Antibody recognition of an Mga helix-turn-helix domain

An isoleucine near the C-terminus, hydrophobic amid several glutamates, marked the binding site on this Mga helix-turn-helix domain-containing protein from Bacillota. The binder was an antibody Fv. All structures and outcomes described here were computed, and none came from an assay.

Target sequence: MYYLGVPNMAQKGMKMVNTQLLKKKIKSSGLKMKYLAKKLGISQYGLSLKIDGVNEFKASEIKIISQELKIGPEEKEIIFFT

Starting design: VH: QVQLVQSGAEVKKPGSSVKVSCKASGGTLKDLLISWVRQAPGQGLEWMGWIFLKSGLTNYAQKFQGRVIITADESSNTAYMELNSLKSEDTAVYYCAKLKVVRLSGGVPGFTLVFDIWGQGTMVTVSS VL: DIVLTQTPLSLPVSLGDQASISCRSSQSLLASSGDNFLHWYLQKPGQSPKLLIYKASNRASGVPDRFSGSGSGTDFTLKISRVEAEDLGVYFCSQAQSPDPLTFGAGTKLELK

In silico complex, binder last:
């Protein structure tokens, strides 16, 4: 699909995360956004942008958040490498 | 290698529910991703949804949202598919299948999914 | 939703024939890597489907080299160079561009004349 009137371009790094599935994992974990953001060393707003696919997760952030949310190897592939 | 064995055939009346089981055996404890796919007599394949056995994370095809419930019992390595409010159009063979994540070439981020191991299928007949 | 259109729906053959089955996608299935999100399955009579070709052109383990897949973007072809009796059944193309939805073509029945 096109992006802000540039139909043949997609911003690199966008849509690498599956927002729906990640939100399901966060909800089922019972962990708060504030806690997860602190663990990643970023603001809550910064984390929400990454979850929504606006900004990329760094490899270190994927490792940390996967540990906190108990995301298994196959889940990690589907959630973070879409 | 993982094997999937499904529960036996069922005959149901319209308006009732059916629950089909899919037991995984063989292989090491893993993050198994089990999908349900049905095939009406003489028809093609139709994806219904999937579940991660360990975490219980699910996703449903839009057509079945609200009618299908996919669950898992990790202790027995078993997935279940429950279909409610059955109609004659739901007469089909119901398959479970293991989804395998296949990465894209050249280190490019991304993946695809393939159905790499299938259960034997469960015939569900809905008739009055 | 991505619609996969297979042609023909029925393909009568004699043993030893070449066979060609087409799958057309309503949207491009081409990734930036050059991979395609298109897969082929064979369902032999009375059996469950089995993976035949993944990412348009890669044979699954144990699949004979008389099977080949080709195509990119929206048009894909499965070819059988010399049909054998065990090749009879229904062939489905499938796409998994994302983990949801997963969709299938209607199937092509390869059968004896």
């Amino acid at each position: 699909m096109y992006y802000l009137g540039v139909p043949n371009m997609a911003q690199k790094g966008m849509k690498m995360v599956n927002t729906q599935l990640l939100k399901k994992k966060i909800k089922s974990s019972g962990l708060k956004m504030k806690y997860l953001a602190k663990k990643l060393g970023i603001s809550q707003y910064g984390l929400s942008l990454k979850i929504d696919g606006v900004n990329e997760f760094k490899a270190s952030e994927i490792k940390i958040i996967s540990q906190e949310l108990k995301i298994g190897p196959e889940e990690k592939e589907i959630i973070f490498f879409t | 290698q993982v094997q999937l064995v499904q529960s036996g055939a069922e005959v149901k009346k319209p308006g009732s529910s059916v629950k089909v089981s899919c037991k995984a055996s063989g292989g090491t404890l893993k993050d198994l991703l089990i999908s349900w796919v049905r095939q009406a007599p003489g028809q093609g394949l139709e994806w219904m949804g999937w579940i991660f056995l360990k975490s219980g994370l699910t996703n449903y095809a839009q057509k079945f949202q609200g009618r299908v419930i996919i669950t898992a019992d990790e202790s027995s390595n078993t997935a279940y598919m429950e279909l409610n409010s059955l109609k004659s159009e739901d007469t089909a063979v119901y398959y479970c299948a293991k989804l395998k994540v296949v990465r894209l070439s050249g280190g490019v981020p991304g993946f695809t999914l393939v159905f790499d191991i299938w259960g034997q299928g469960t015939m569900v007949t809905v008739s009055s | 939703d991505i619609v996969l259109t297979q042609t023909p729906l029925s393909l009568p053959v004699s043993l030893g024939d070449q066979a060609s089955i087409s799958c057309r996608s309503s949207q491009s299935l081409l990734a930036s890597s050059g991979d395609n999100f298109l897969h082929w399955y064979l369902q032999k009579p009375g059996q469950s489907p089995k993976l035949l070709i993944y990412k348009a052109s890669n044979r699954a383990s144990g699949v004979p080299d008389r099977f080949s897949g080709s195509g990119s973007g929206t048009d894909f072809t499965l070819k059988i160079s010399r049909v054998e009796a065990e090749d009879l059944g229904v062939y489905f193309c499938s796409q998994a561009q994302s983990p949801d939805p997963l969709t299938f073509g209607a199937g092509t029945k390869l059968e004896l004349k």

Binder residues carry H: (heavy chain) or L: (light chain), target residues have no prefix, and numbering is sequential along each chain. Initially, CDR-H2, CDR-H3 and CDR-L3 converged on the isoleucine, I78, while CDR-H2 also reached the helix bearing L21, K24 and K25. Each step was compared with the baseline, the best design up to that point.

(1) H:L57→Y replaced a CDR-H2 leucine that lay against L21, K24 and K25. Swapping in tyrosine left a much weaker predicted binder. No reliable pose emerged, perhaps because the rigid ring could not fit against the helix as leucine had.

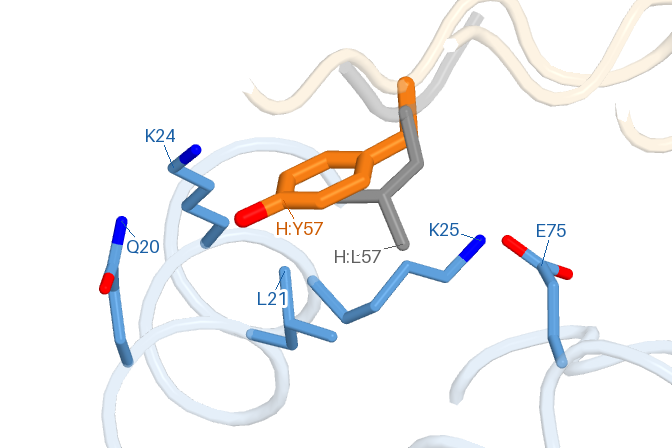
H:L57→Y on the earlier pose near L21, K24 and K25, with the old side chain gray, the new one orange and target residues blue. In every panel, a dashed line is a polar contact in that particular model; the description keeps to bonds found in a majority of the models.

(2) H:R103→K altered a CDR-H3 arginine salt-bridged to E77, and L:F37→Y a CDR-L1 residue without steady target contact. Together they rendered the binder more potent in the prediction, and both entered the baseline. The lysine only grazed E77, while the tyrosine hydrogen-bonded to K15. That bond may have helped, but neither change was tested alone.

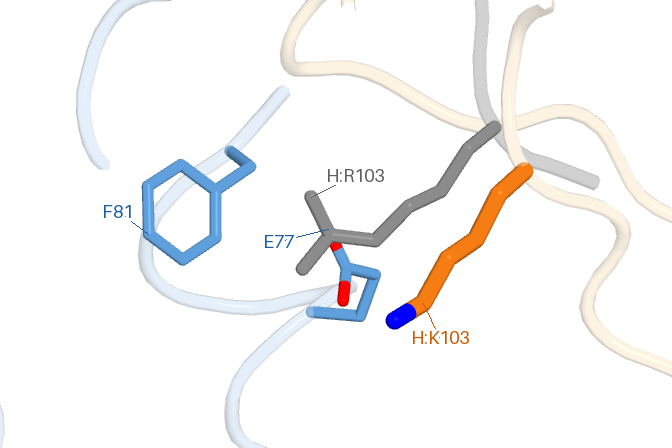
H:R103→K beside E77 and F81.

(3) H:T58→S removed a methyl group from a CDR-H2 residue that made a backbone hydrogen bond with K24. The computed affinity trailed that of the baseline. The bond survived, so the contacts offered no explanation; threonine's branching may have steadied the local backbone.

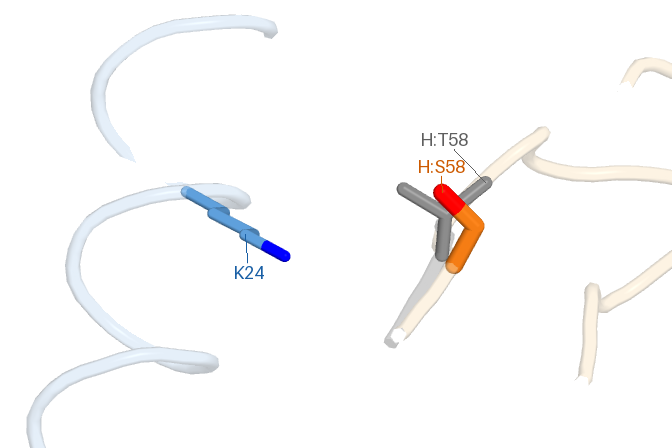
H:T58→S beside K24.

(4) H:L33→A shortened a CDR-H1 leucine that only brushed I78. Alanine left a far weaker predicted binder, with no dependable pose. The leucine possibly mattered as a support for the neighbouring loops.

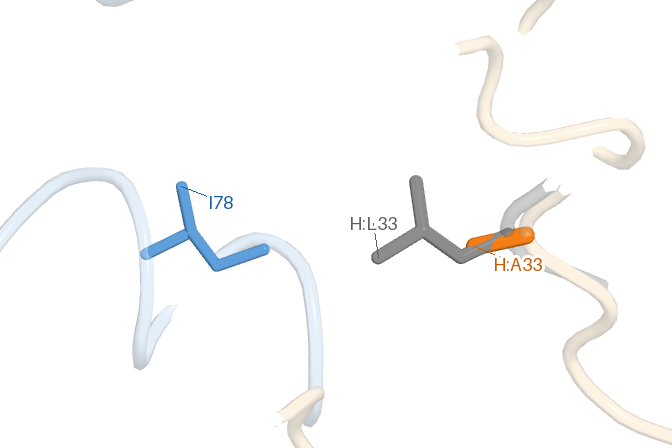
H:L33→A near I78, placed on the earlier pose.

(5) H:F111→L replaced a CDR-H3 ring resting on E77, I78 and F81. It rendered the binder less potent in the model. Leucine kept those neighbours and added T82, and H:G110 gained a backbone-to-backbone hydrogen bond with F81. The added contacts did not account for the decline; a flat ring may simply have suited this surface better.

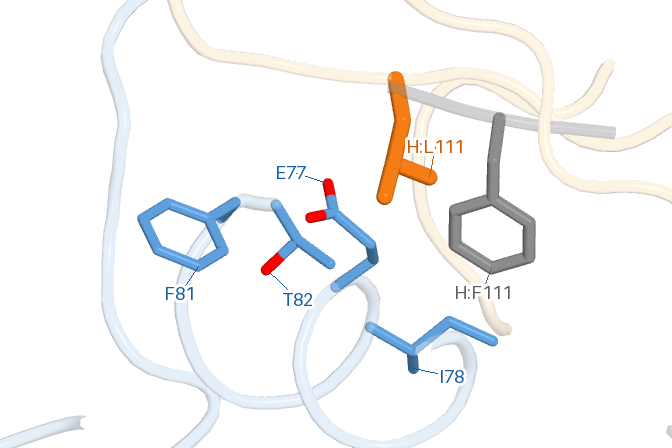
H:F111→L among E77, I78, F81 and T82.

(6) H:V101→N made polar a CDR-H3 position that packed against E74, E77 and I78. The predicted affinity fell far below the baseline's. No convincing complex formed, plausibly because an amide was costly to bury against I78 and the glutamates' carbon stems.

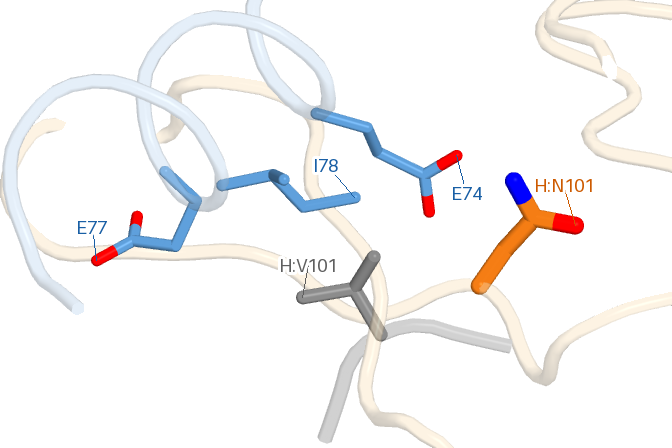
H:V101→N on the earlier pose, near E74, E77 and I78.

(7) H:N59→H, in CDR-H2, was paired with H:L113→M, in CDR-H3. The asparagine had lightly touched Q20, L21 and K24, and the leucine had skimmed I78. The pair left a much weaker predicted binder. Histidine stayed just as peripheral and methionine packed onto I78, so the contacts neither explained the loss nor identified the responsible change.

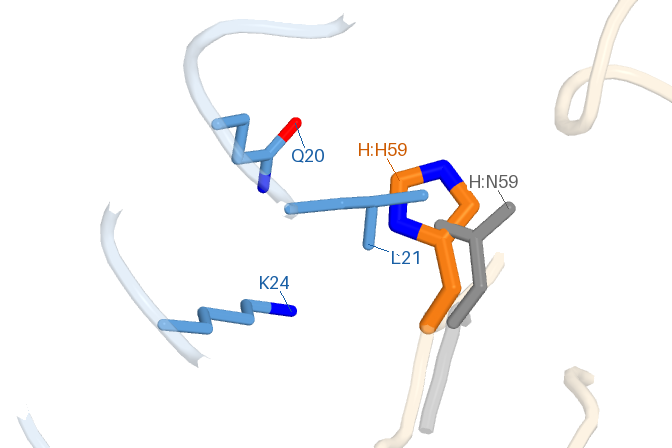
H:N59→H beside Q20, L21 and K24.

(8) H:L113→Y altered the same leucine at the edge of I78, this time alone. It rendered the binder far less potent by prediction. The pose became uncertain, suggesting too little room for a bulky ring.

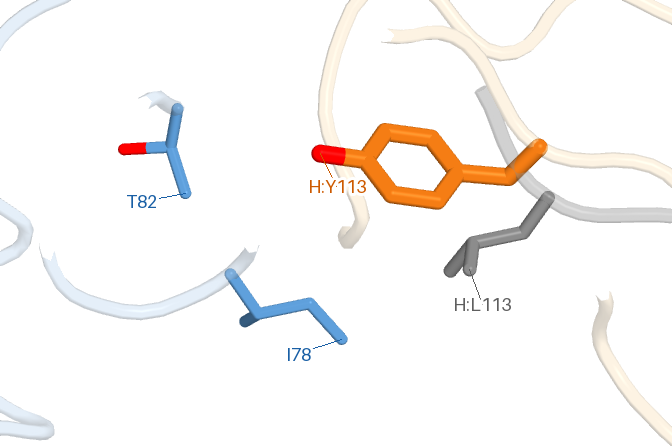
H:L113→Y near I78 and T82.

(9) H:D31→V removed a CDR-H1 negative charge close to the similarly charged E75, while H:G110→S added a side chain to a CDR-H3 glycine that grazed K15, E77 and F81. The computed affinity trailed the baseline's by a wide margin, and no reliable pose was found. Any relief of repulsion may have been outweighed by losing glycine's compactness or flexibility, although the two effects could not be separated.

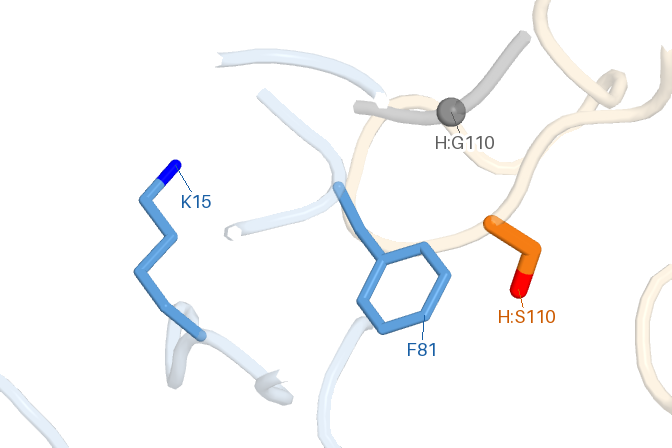
H:G110→S near K15 and F81.

(10) H:F52→Y added a hydroxyl to the CDR-H2 ring lying on E74, E75 and I78. Tyrosine left a far weaker predicted binder. The complex could not be placed with confidence, perhaps because the hydroxyl crowded a close fit or was buried without a partner.

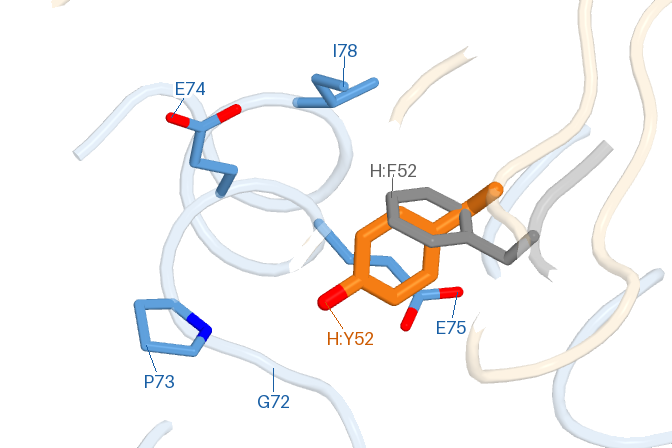
H:F52→Y beside G72, P73, E74, E75 and I78.

(11) H:F111→H revisited the ring that contacted E77, I78 and F81. Histidine rendered the binder more potent in the prediction and was carried forward. It still packed on I78 but now hydrogen-bonded to the backbone of E77 and F81, while L:S98 came to rest against T82. Imidazole probably preserved the flat shape that leucine lacked while satisfying polar groups at the helix end.

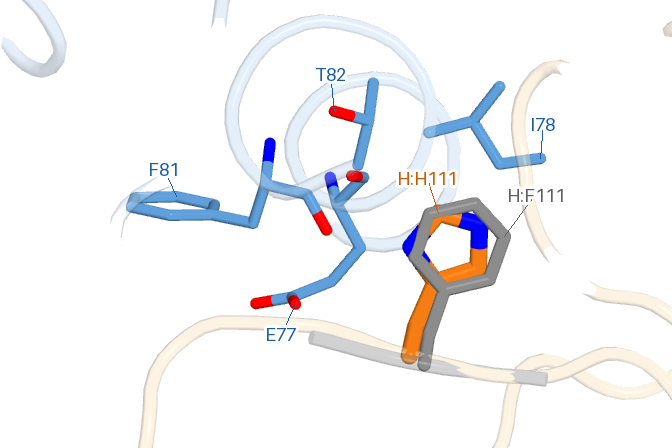
H:F111→H among E77, I78, F81 and T82.

(12) H:L29→S changed a CDR-H1 leucine with no steady target contact. The predicted affinity exceeded that of the baseline, and the change was kept. Serine made no steady contact either, so any benefit was presumably indirect, perhaps through loop conformation.

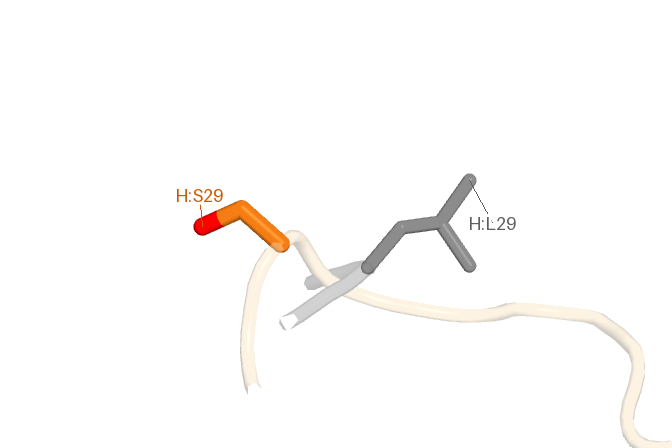
H:L29→S, with no target residue close enough to be drawn.

(13) H:V101→N was repeated on the updated baseline, where valine still lay against E74, E77 and I78. Asparagine left a much weaker predicted binder. Once more no dependable pose appeared, reinforcing the inference that this position needed a nonpolar side chain.

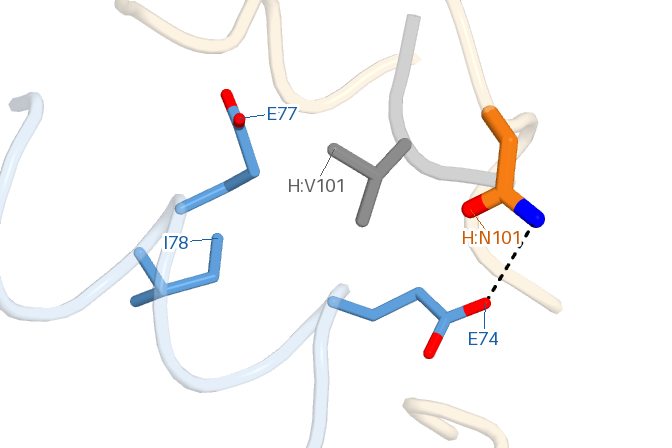
H:V101→N beside E74, E77 and I78.

(14) H:V101→F enlarged that valine, between E74, E77 and I78, while keeping it hydrophobic. The ring rendered the binder less potent in the model. It touched E77 and I78 but not E74. H:K103 lost the packing and salt bridge it had by then established with E77, and H:H111 traded its bond to the E77 backbone for another hydrogen bond to that residue. New packing of H:S55 on E75 and L:P99 on I78 did not compensate. The extra bulk probably displaced the arrangement around E77.

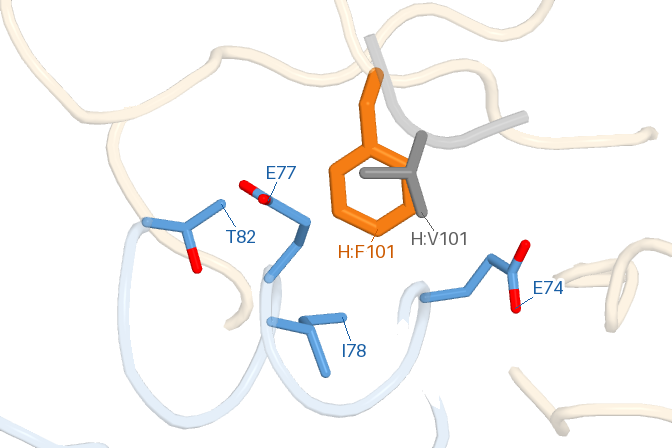
H:V101→F near E74, E77, I78 and T82.

(15) L:S98→R replaced the small CDR-L3 residue resting on T82. The computed affinity fell short of the baseline's. Arginine found no steady contact, and H:L113 lost its packing on I78, suggesting that the long side chain fitted poorly at the target's terminus.

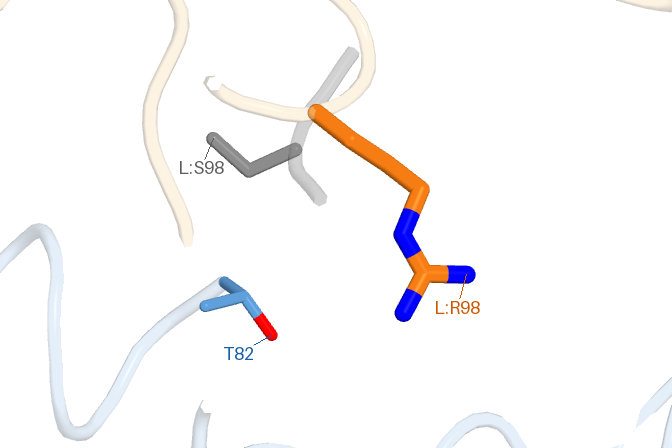
L:S98→R near T82.

(16) H:S55→Y and H:L57→P together altered CDR-H2, where serine had hydrogen-bonded to E75 and leucine had covered L21, K24, K25 and I79. The pair left a far weaker predicted binder, without a credible pose. Tyrosine could have crowded E75, and proline could have distorted the loop or removed packing; either might have sufficed.

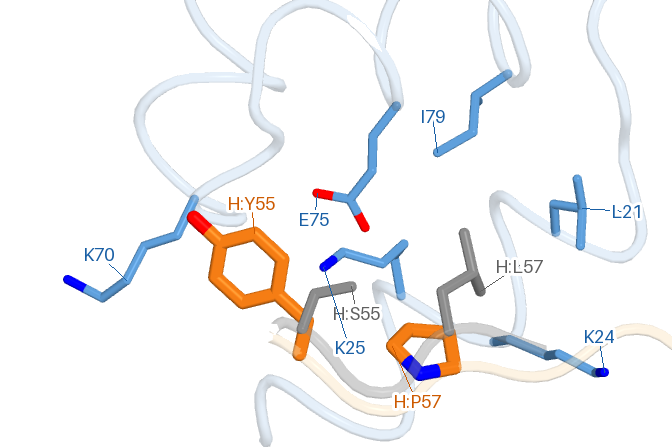
H:S55→Y and H:L57→P on the earlier pose, near L21, K24, K25, E75 and I79.

(17) H:G110→Q enlarged the glycine that lightly touched E77, F81 and T82. It rendered the binder far less potent by prediction. Glutamine merely brushed F81 and T82, while packing was lost between H:K103 and E77 and between L:S98 and T82. In keeping with step 9, the loop seemed to need glycine's small size or backbone freedom.

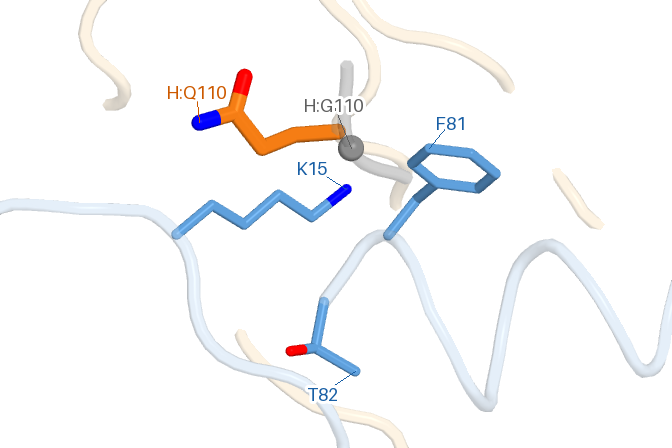
H:G110→Q near K15, F81 and T82.

The best design overall was that of step 12, carrying H:L29→S, H:R103→K, H:F111→H and L:F37→Y. Its predicted binding was far better than that of the starting design, and its interface was modelled with confidence.

Final design: VH: QVQLVQSGAEVKKPGSSVKVSCKASGGTSKDLLISWVRQAPGQGLEWMGWIFLKSGLTNYAQKFQGRVIITADESSNTAYMELNSLKSEDTAVYYCAKLKVVKLSGGVPGHTLVFDIWGQGTMVTVSS VL: DIVLTQTPLSLPVSLGDQASISCRSSQSLLASSGDNYLHWYLQKPGQSPKLLIYKASNRASGVPDRFSGSGSGTDFTLKISRVEAEDLGVYFCSQAQSPDPLTFGAGTKLELK

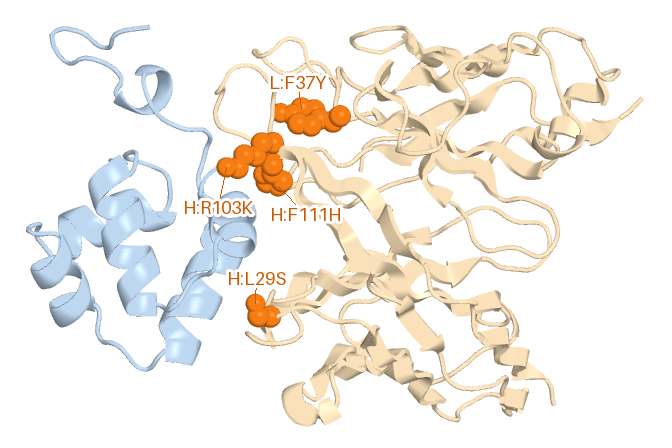
The final complex, with the target pale blue, the binder pale orange and side chains differing from the start as orange spheres.

The predictions favored a closely fitted, largely nonpolar cover over I78, supplied by H:W50, H:F52, H:V101 and H:L113, with the valine best left small and hydrophobic. H:L57 extended that cover to L21, K24, K25 and I79. Polar contacts lay around it: H:S55 to E75, H:T58 to K24 through the backbone, and the positive H:K103 to E77. At H:111, a ring able to hydrogen-bond to the backbone of E77 and F81 was preferred. Glycine at H:110 and serine at L:98 suited the target's C-terminus. Away from the main contacts, the models favored leucine at H:33 and serine at H:29; L:Y37 was retained, although its bond to K15 was not among the final contacts.

The changes to avoid, by the same predictions, were tyrosine at H:52, H:57 or H:113, a polar or bulky residue at H:101, long side chains at H:110 or L:98, and the trimming of H:L33 or H:T58. Additional contacts did not by themselves mean stronger predicted binding.